Nanobody substitutions against a Halobacillus HxlR-type protein

An arginine on a loop, just ahead of a helix bearing two more, is the landmark of this site on the HTH hxlR-type domain-containing protein from Halobacillus. The binder is a nanobody that reaches the site mainly through its third binding loop, CDR3.

Target sequence: MKENETGIEITLEIVCGKWKGLILWKLLHEKPMRFNQLRREIDGEISSRILSRELRKLTDDGLIERIDYEMVPPKVEYRITPYGKTTASFLTSMNEWGLEHKRMSTSRKEMARLINK

Starting nanobody: DVQLVESGGGLVQAGGSLRVSCAASGRTDDDYAVGWFRQAPGKEREFVAAIIWSDGNTYYADSVKGRFTISRDSAKNTVYLQMNSLKPEDTAVYYCAAGVYHPDTTFGEADDYDYWGQGTQVTVSS

Every structure and every effect on binding here comes from a model that predicts and assesses the interface, and none is measured. Residues are numbered sequentially along each chain, with no antibody numbering scheme.

The loop arginine is the target's R34, and its helical neighbours are R39 and R40. The site also includes F35, N36, Q37 and S52 in helices, R66, V76 and Y78 in strands, and a loop running through V72, P73, P74 and K75. Substitutions are always in the nanobody, and the residues they contact are the target's. Each variant is built on and compared with the reference, the best design so far, initially the starting nanobody.

Problem 1. In CDR3, V100 rests against R39 and makes a backbone hydrogen bond to N36, while D104 forms a salt bridge with R66 and a hydrogen bond to Y78. What follows from V100→T with D104→R?

Solution. The variant comes out far behind in the prediction, with no reliable pose. An arginine facing R66 probably turns attraction into repulsion, though the threonine may share the blame.

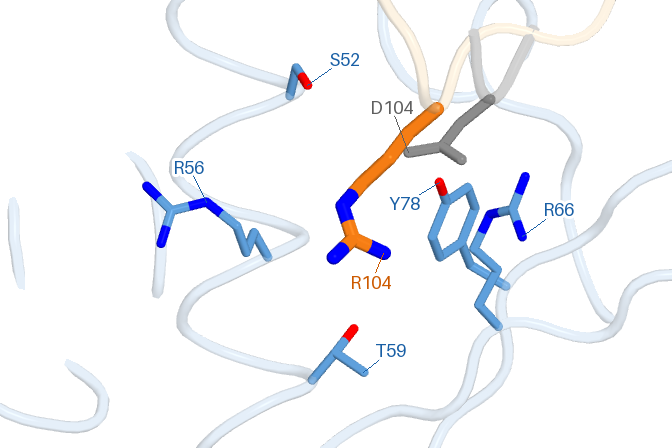
D104→R near the target's R66 and Y78, with the old side chain gray, the new one orange and target residues blue. Each close-up shows one of several predicted models, with close polar atoms joined by dashes; the text follows the consensus of the predictions, so the two can differ.

Problem 2. D104→S alone puts a small, neutral hydroxyl where the acid meets R66 and Y78. How does it fare?

Solution. It comes out behind, and the model cannot place the nanobody with confidence. Serine can hydrogen-bond, but it likely lacks the reach and charge that suit this spot.

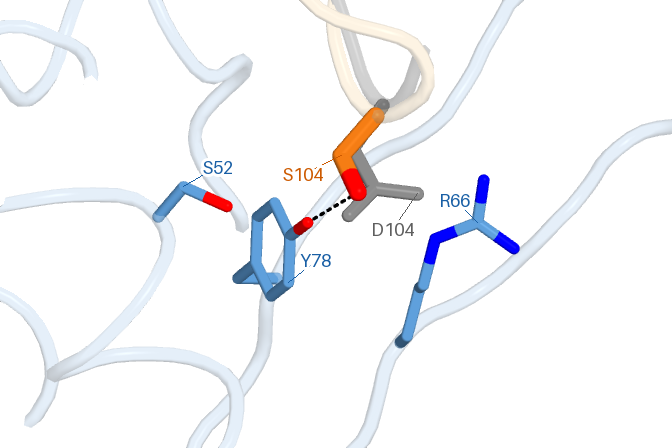
D104→S with the target's S52, R66 and Y78.

Problem 3. D104→E lengthens that same acid. Alongside it, D111→V replaces a CDR3 residue that forms a salt bridge with R34, a hydrogen bond to Q37 and a backbone hydrogen bond to R40. What is the net effect?

Solution. The pair comes out ahead in the prediction and becomes the reference. E104 keeps both polar contacts and also lies against F35. V111 gives up the salt bridge but packs against R34 and Q37, retaining the backbone bond. The nanobody's E109 now pairs with R34, and its T106 trades an R34 contact and a bond to V76 for packing against P74 and V76. Added packing, with E109 making up for the lost charge, may explain the gain, but neither substitution can be credited alone.

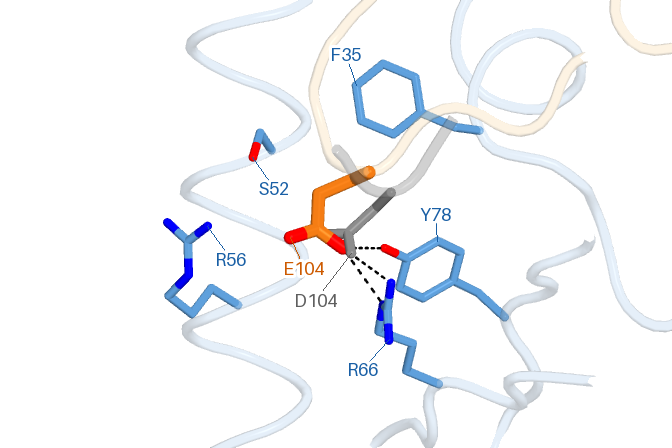
D104→E among the target's F35, R66 and Y78.

Problem 4. V111 sits against R34 and Q37, and D114, late in CDR3, forms salt bridges with R39 and R40. How do the larger hydrophobic side chains of V111→M and D114→F compare?

Solution. They come out far behind, without a dependable pose. Removing the acid from between two arginines is a plausible cause, although methionine could also crowd its neighbours.

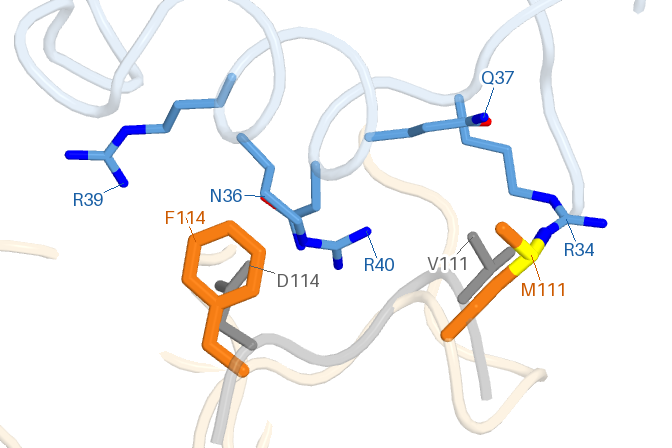
V111→M and D114→F beside the target's R34, Q37, R39 and R40.

Problem 5. T105 in CDR3 only grazes F35 and N36. What does T105→E do?

Solution. The prediction comes out about level, so the reference keeps threonine. E105 packs against F35 and Y78 and hydrogen-bonds to Y78. Meanwhile the nanobody's E104 exchanges its R66 salt bridge for a backbone hydrogen bond, and T106 returns to its original contacts. The gains and losses appear to cancel.

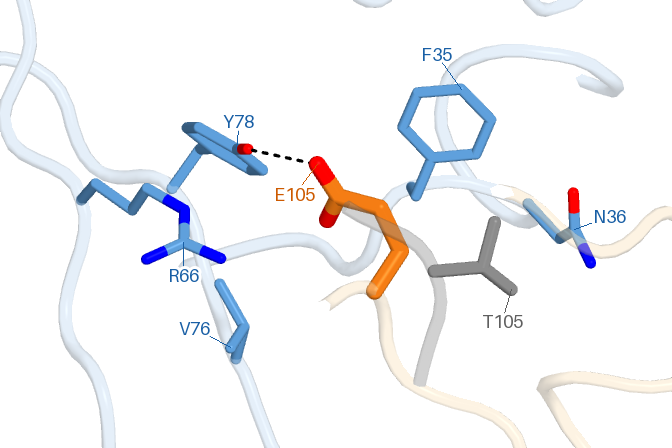
T105→E with the target's F35, N36, R66 and Y78.

Problem 6. E109 in CDR3 lies along R34 and forms salt bridges with R34 and K75. Where does E109→I leave the design?

Solution. It comes out far behind in the prediction, and no trustworthy pose emerges. Isoleucine could pack against the stems of these basic residues, but it cannot balance their charge, which seems to be the job here.

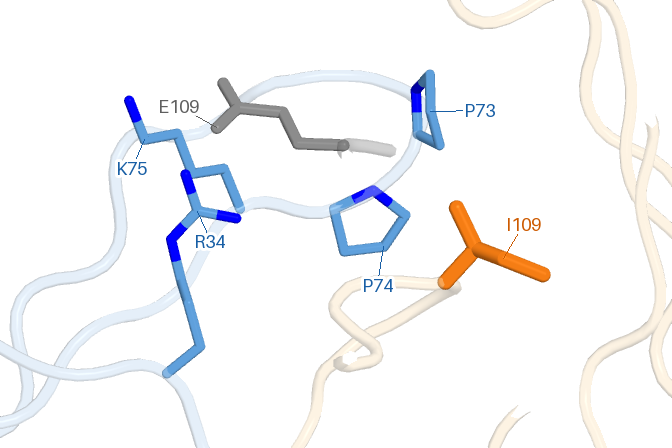
E109→I, laid onto the reference pose, near the target's R34 and K75.

Problem 7. V111→A trims the side chain resting on R34 and Q37 to a methyl group. What is the result?

Solution. Alanine comes out behind. The backbone bond to R40 survives, but the packing against R34 and Q37 disappears. Farther off, the nanobody's Y59 loses touch with P73 and its H102 with F35, though E109 gains contact with K75. Valine's branched side chain probably helps seat the loop.

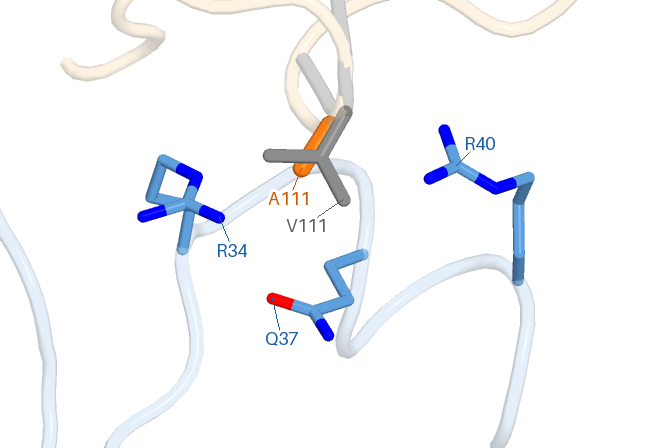
V111→A facing the target's R34, Q37 and R40.

Problem 8. T106 in CDR3 nestles against P74, K75 and V76. T106→S removes its methyl group and keeps its hydroxyl. Which way does the prediction move?

Solution. Serine comes out ahead and is carried forward. In place of the packing, S106 hydrogen-bonds to the backbone of V76. Without the methyl, the hydroxyl can presumably approach the strand more comfortably.

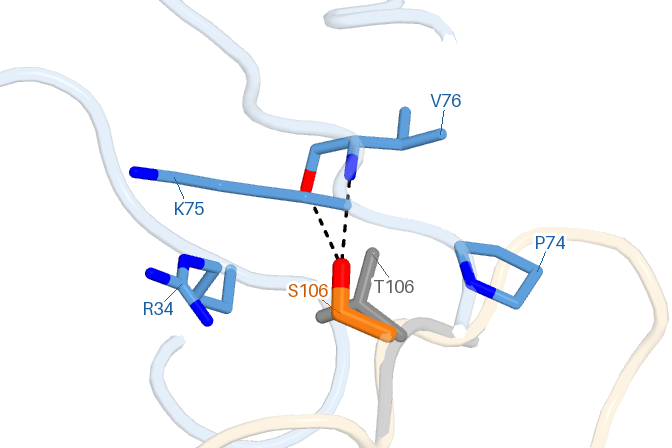
T106→S beside the target's P74, K75 and V76.

Problem 9. Two CDR3 aromatics change: F107, which lies on P73 and P74, and Y113, which makes a backbone hydrogen bond to R40. How does F107→Y with Y113→F perform?

Solution. In the prediction, this variant comes out behind. Both residues keep their contacts, and the only loss is between the nanobody's Y59 and the target's P73. The contacts do not clearly explain the result.

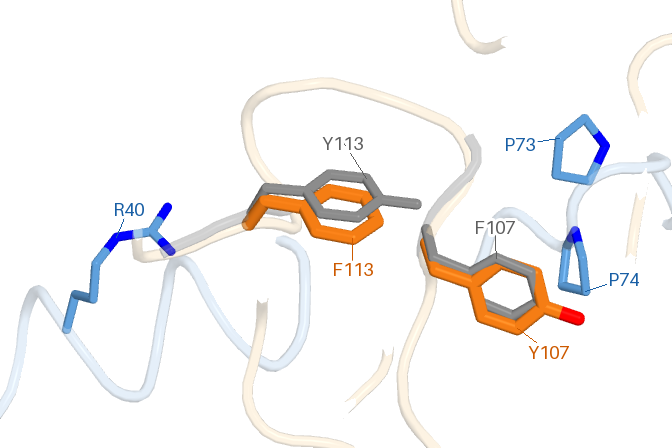
F107→Y and Y113→F with the target's R40, P73 and P74.

Problem 10. Y59 in CDR2 leans on V72 and P73, while G108 in CDR3 just brushes P73 and P74. What happens with Y59→K and G108→R?

Solution. The pair comes out far behind, leaving the pose uncertain. Extra positive charge near a basic surface, loss of the aromatic ring and crowding where glycine sits are all possible causes, and this variant cannot separate them.

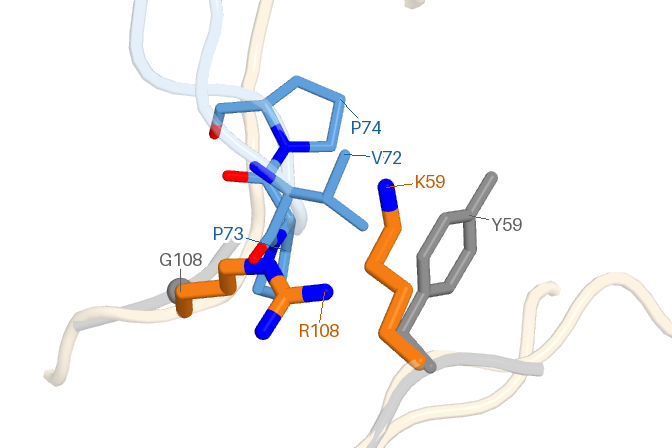
Y59→K and G108→R, laid onto the reference pose, by the target's V72, P73 and P74.

Problem 11. With serine now at 106, T105 makes only glancing contact with F35, N36 and P74. What does T105→E do in this setting?

Solution. This time it comes out ahead in the prediction and joins the reference. E105 again packs against F35 and Y78 and bonds to Y78, and E104 again swaps its R66 salt bridge for a backbone bond. The nanobody's H102 also gains a hydrogen bond to S52. Only position 106 distinguishes this variant from that of Problem 5, so serine probably accommodates the glutamate where threonine has to rearrange. A neutral substitution can be worth retesting after a neighbour changes.

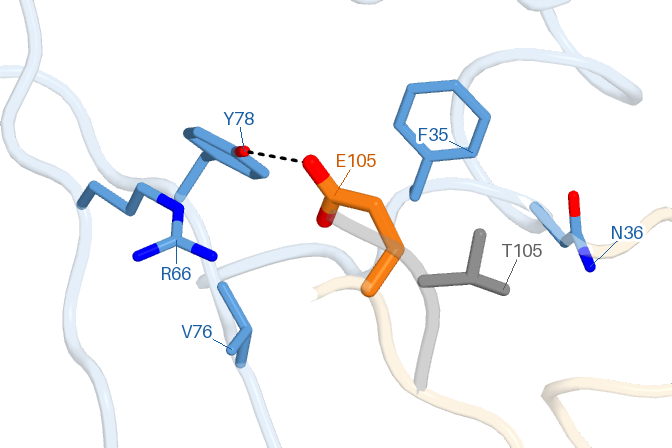
T105→E among the target's F35, R66, V76 and Y78.

Problem 12. E109→W puts a large aromatic ring in place of the acid bridging R34 and K75. How does it compare?

Solution. Tryptophan comes out far behind. It finds no steady contact and the pose shifts: the nanobody's framework residue F47 and its Y59 leave the target's proline loop, while its D30 and H102 meet the target's S48. As with isoleucine, the missing charge pairing is the likely cause.

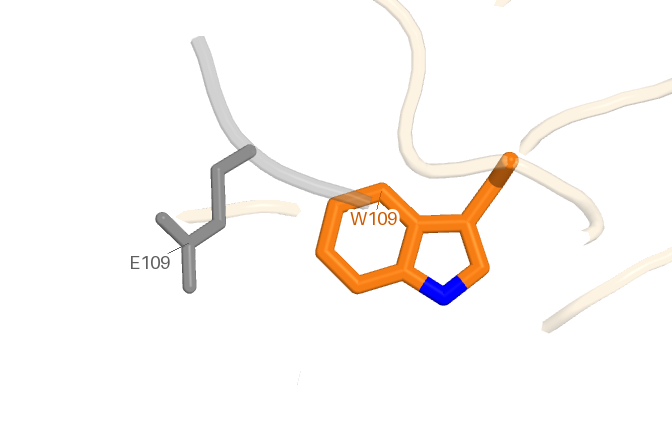
E109→W, with the reference nanobody laid onto the variant's pose.

Problem 13. G99 in CDR3 scarcely reaches N36, and D114 pairs with R39 and R40. What comes of G99→M with D114→L?

Solution. The design comes out far behind in the prediction and has no convincing pose. Once again a hydrophobic residue at 114 would leave the arginines without their partner, though a side chain at 99 might also distort the loop.

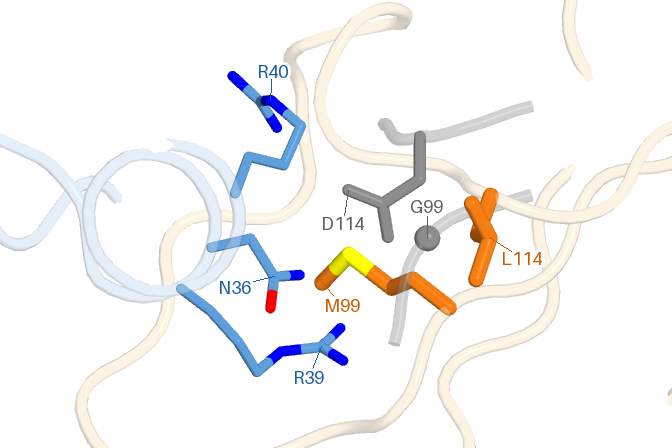
D114→L and G99→M near the target's N36, R39 and R40.

Problem 14. E105→S shortens the residue engaging F35 and Y78, and G108→A adds a methyl where glycine skims P73 and P74. Where does the balance fall?

Solution. The variant comes out behind. A108 gains packing against P73 and E104 recovers its R66 salt bridge, but S105 hardly reaches the target and H102 loses its bond to S52. Undoing the glutamate's contacts probably outweighs the gains, although the alanine is not tested alone.

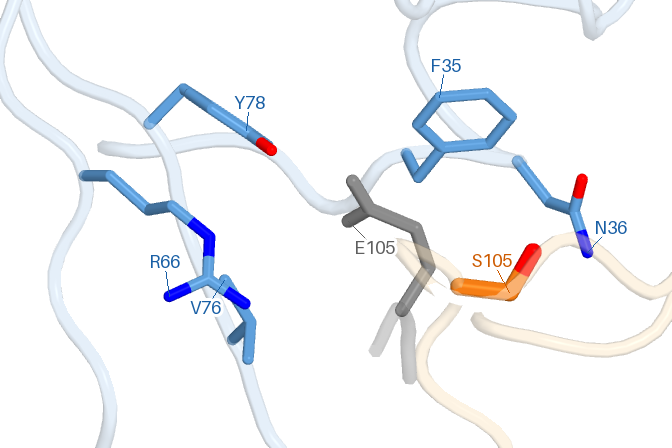
E105→S with the target's F35, N36 and Y78.

Problem 15. S106 hydrogen-bonds to the backbone of V76. How does the longer, nonpolar side chain of S106→M fare?

Solution. It comes out far behind, and the model settles on no clear pose. Serine is preferred to threonine and strongly preferred to methionine, which suggests a tight space suited to a small hydroxyl.

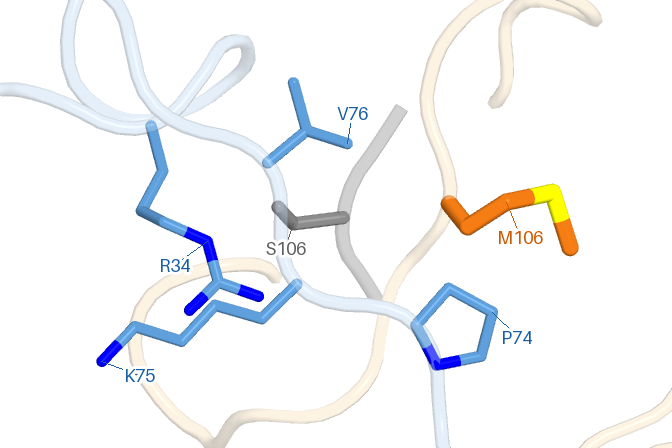
S106→M next to the target's R34, P74, K75 and V76.

Problem 16. E105 contacts F35 and Y78, and F107 covers P73 and P74. E105→L with F107→D moves the acid two places along the loop. What is the effect?

Solution. In the prediction it comes out far behind, with no secure placement. Leucine cannot hydrogen-bond to Y78 through its side chain, and aspartate is a poor match for proline rings. Either could be responsible, and since net charge is unchanged, the location of each chemical group appears to matter.

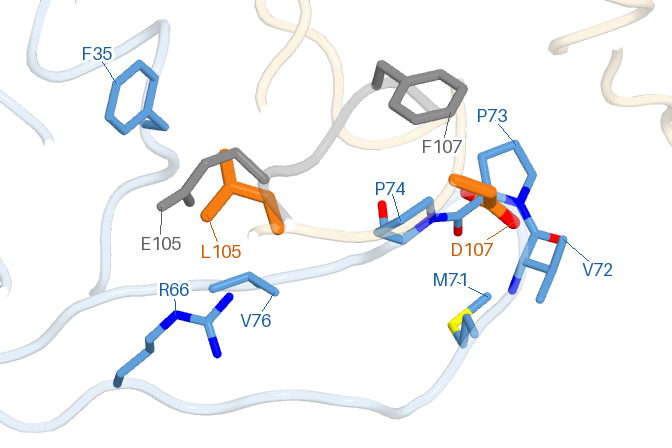
E105→L and F107→D, laid onto the reference pose, with the target's F35, P73 and P74.

Problem 17. E105→T restores the original residue where glutamate meets F35 and Y78, and V111→K replaces the valine lying on R34 and Q37. How does the pair do?

Solution. It comes out far behind. T105 makes only faint contact, and E104 loses its backbone bond to R66. K111 still touches R34 and bonds to R40 through the backbone, but brings its positive charge close to R34. Reverting 105 gives up an earlier gain, and repulsion probably adds to the cost.

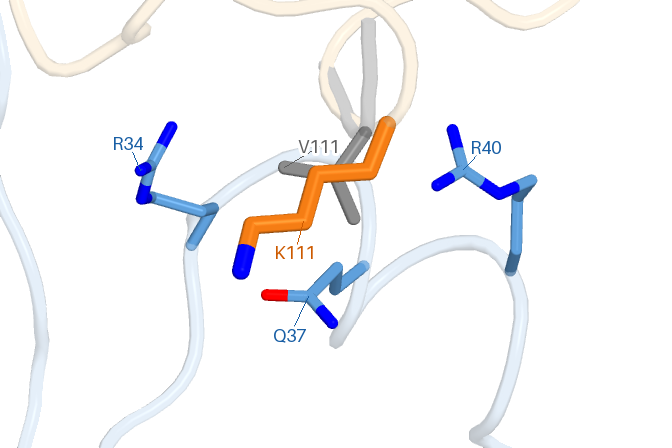
V111→K beside the target's R34, Q37 and R40.

Problem 18. D114→K alone reverses the charge that pairs with R39 and R40. What does the model make of it?

Solution. Lysine comes out far behind in the prediction. It rests against R40, but both salt bridges are gone, and a new one between the nanobody's D30 and R39 apparently cannot compensate. This single substitution supports what the paired ones suggest: position 114 is best served by an acid.

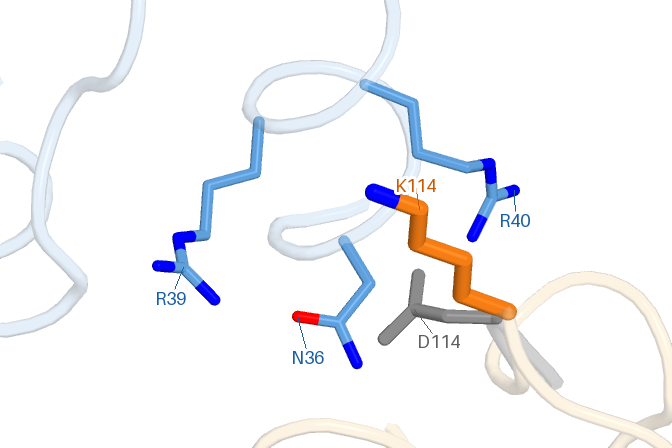
D114→K with the target's N36, R39 and R40.

The best design overall is the variant from Problem 11, carrying D104→E, T105→E, T106→S and D111→V. It comes out far ahead of the starting nanobody in the prediction, and its interface is modelled with confidence.

Final nanobody: DVQLVESGGGLVQAGGSLRVSCAASGRTDDDYAVGWFRQAPGKEREFVAAIIWSDGNTYYADSVKGRFTISRDSAKNTVYLQMNSLKPEDTAVYYCAAGVYHPEESFGEAVDYDYWGQGTQVTVSS

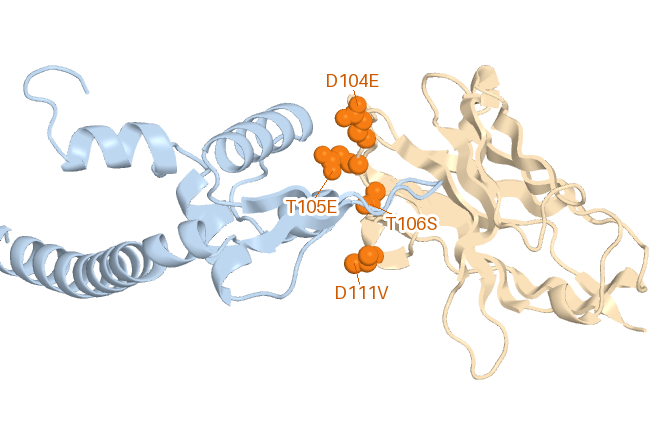
The whole final complex, with the target pale blue, the nanobody pale orange and the side chains that differ from the start shown as orange spheres.

The predictions favor a binder whose CDR3 meets this basic surface with well-placed acids. The clearest cases are E109, between the target's R34 and K75, and D114, against R39 and R40. D112 also pairs with R34, though it is never varied. Near R66 and Y78, an acid is favored at 104, even though its final contact is a backbone bond. Glutamate at 105 reaches F35 and Y78, and pays off once a small serine at 106 bonds to the V76 backbone.

Nonpolar packing completes the modelled interface. Valine suits position 111 against R34 and Q37, and the nanobody's aromatic F47, Y59 and F107 cover the target's proline loop, although none of these rings is tested alone. Its V100 and H102 hold the helical part of the site. The predictions disfavor positive charge facing the arginines, hydrophobic replacements for the acids at 109 and 114, bulk at 106 and a side chain as small as alanine at 111.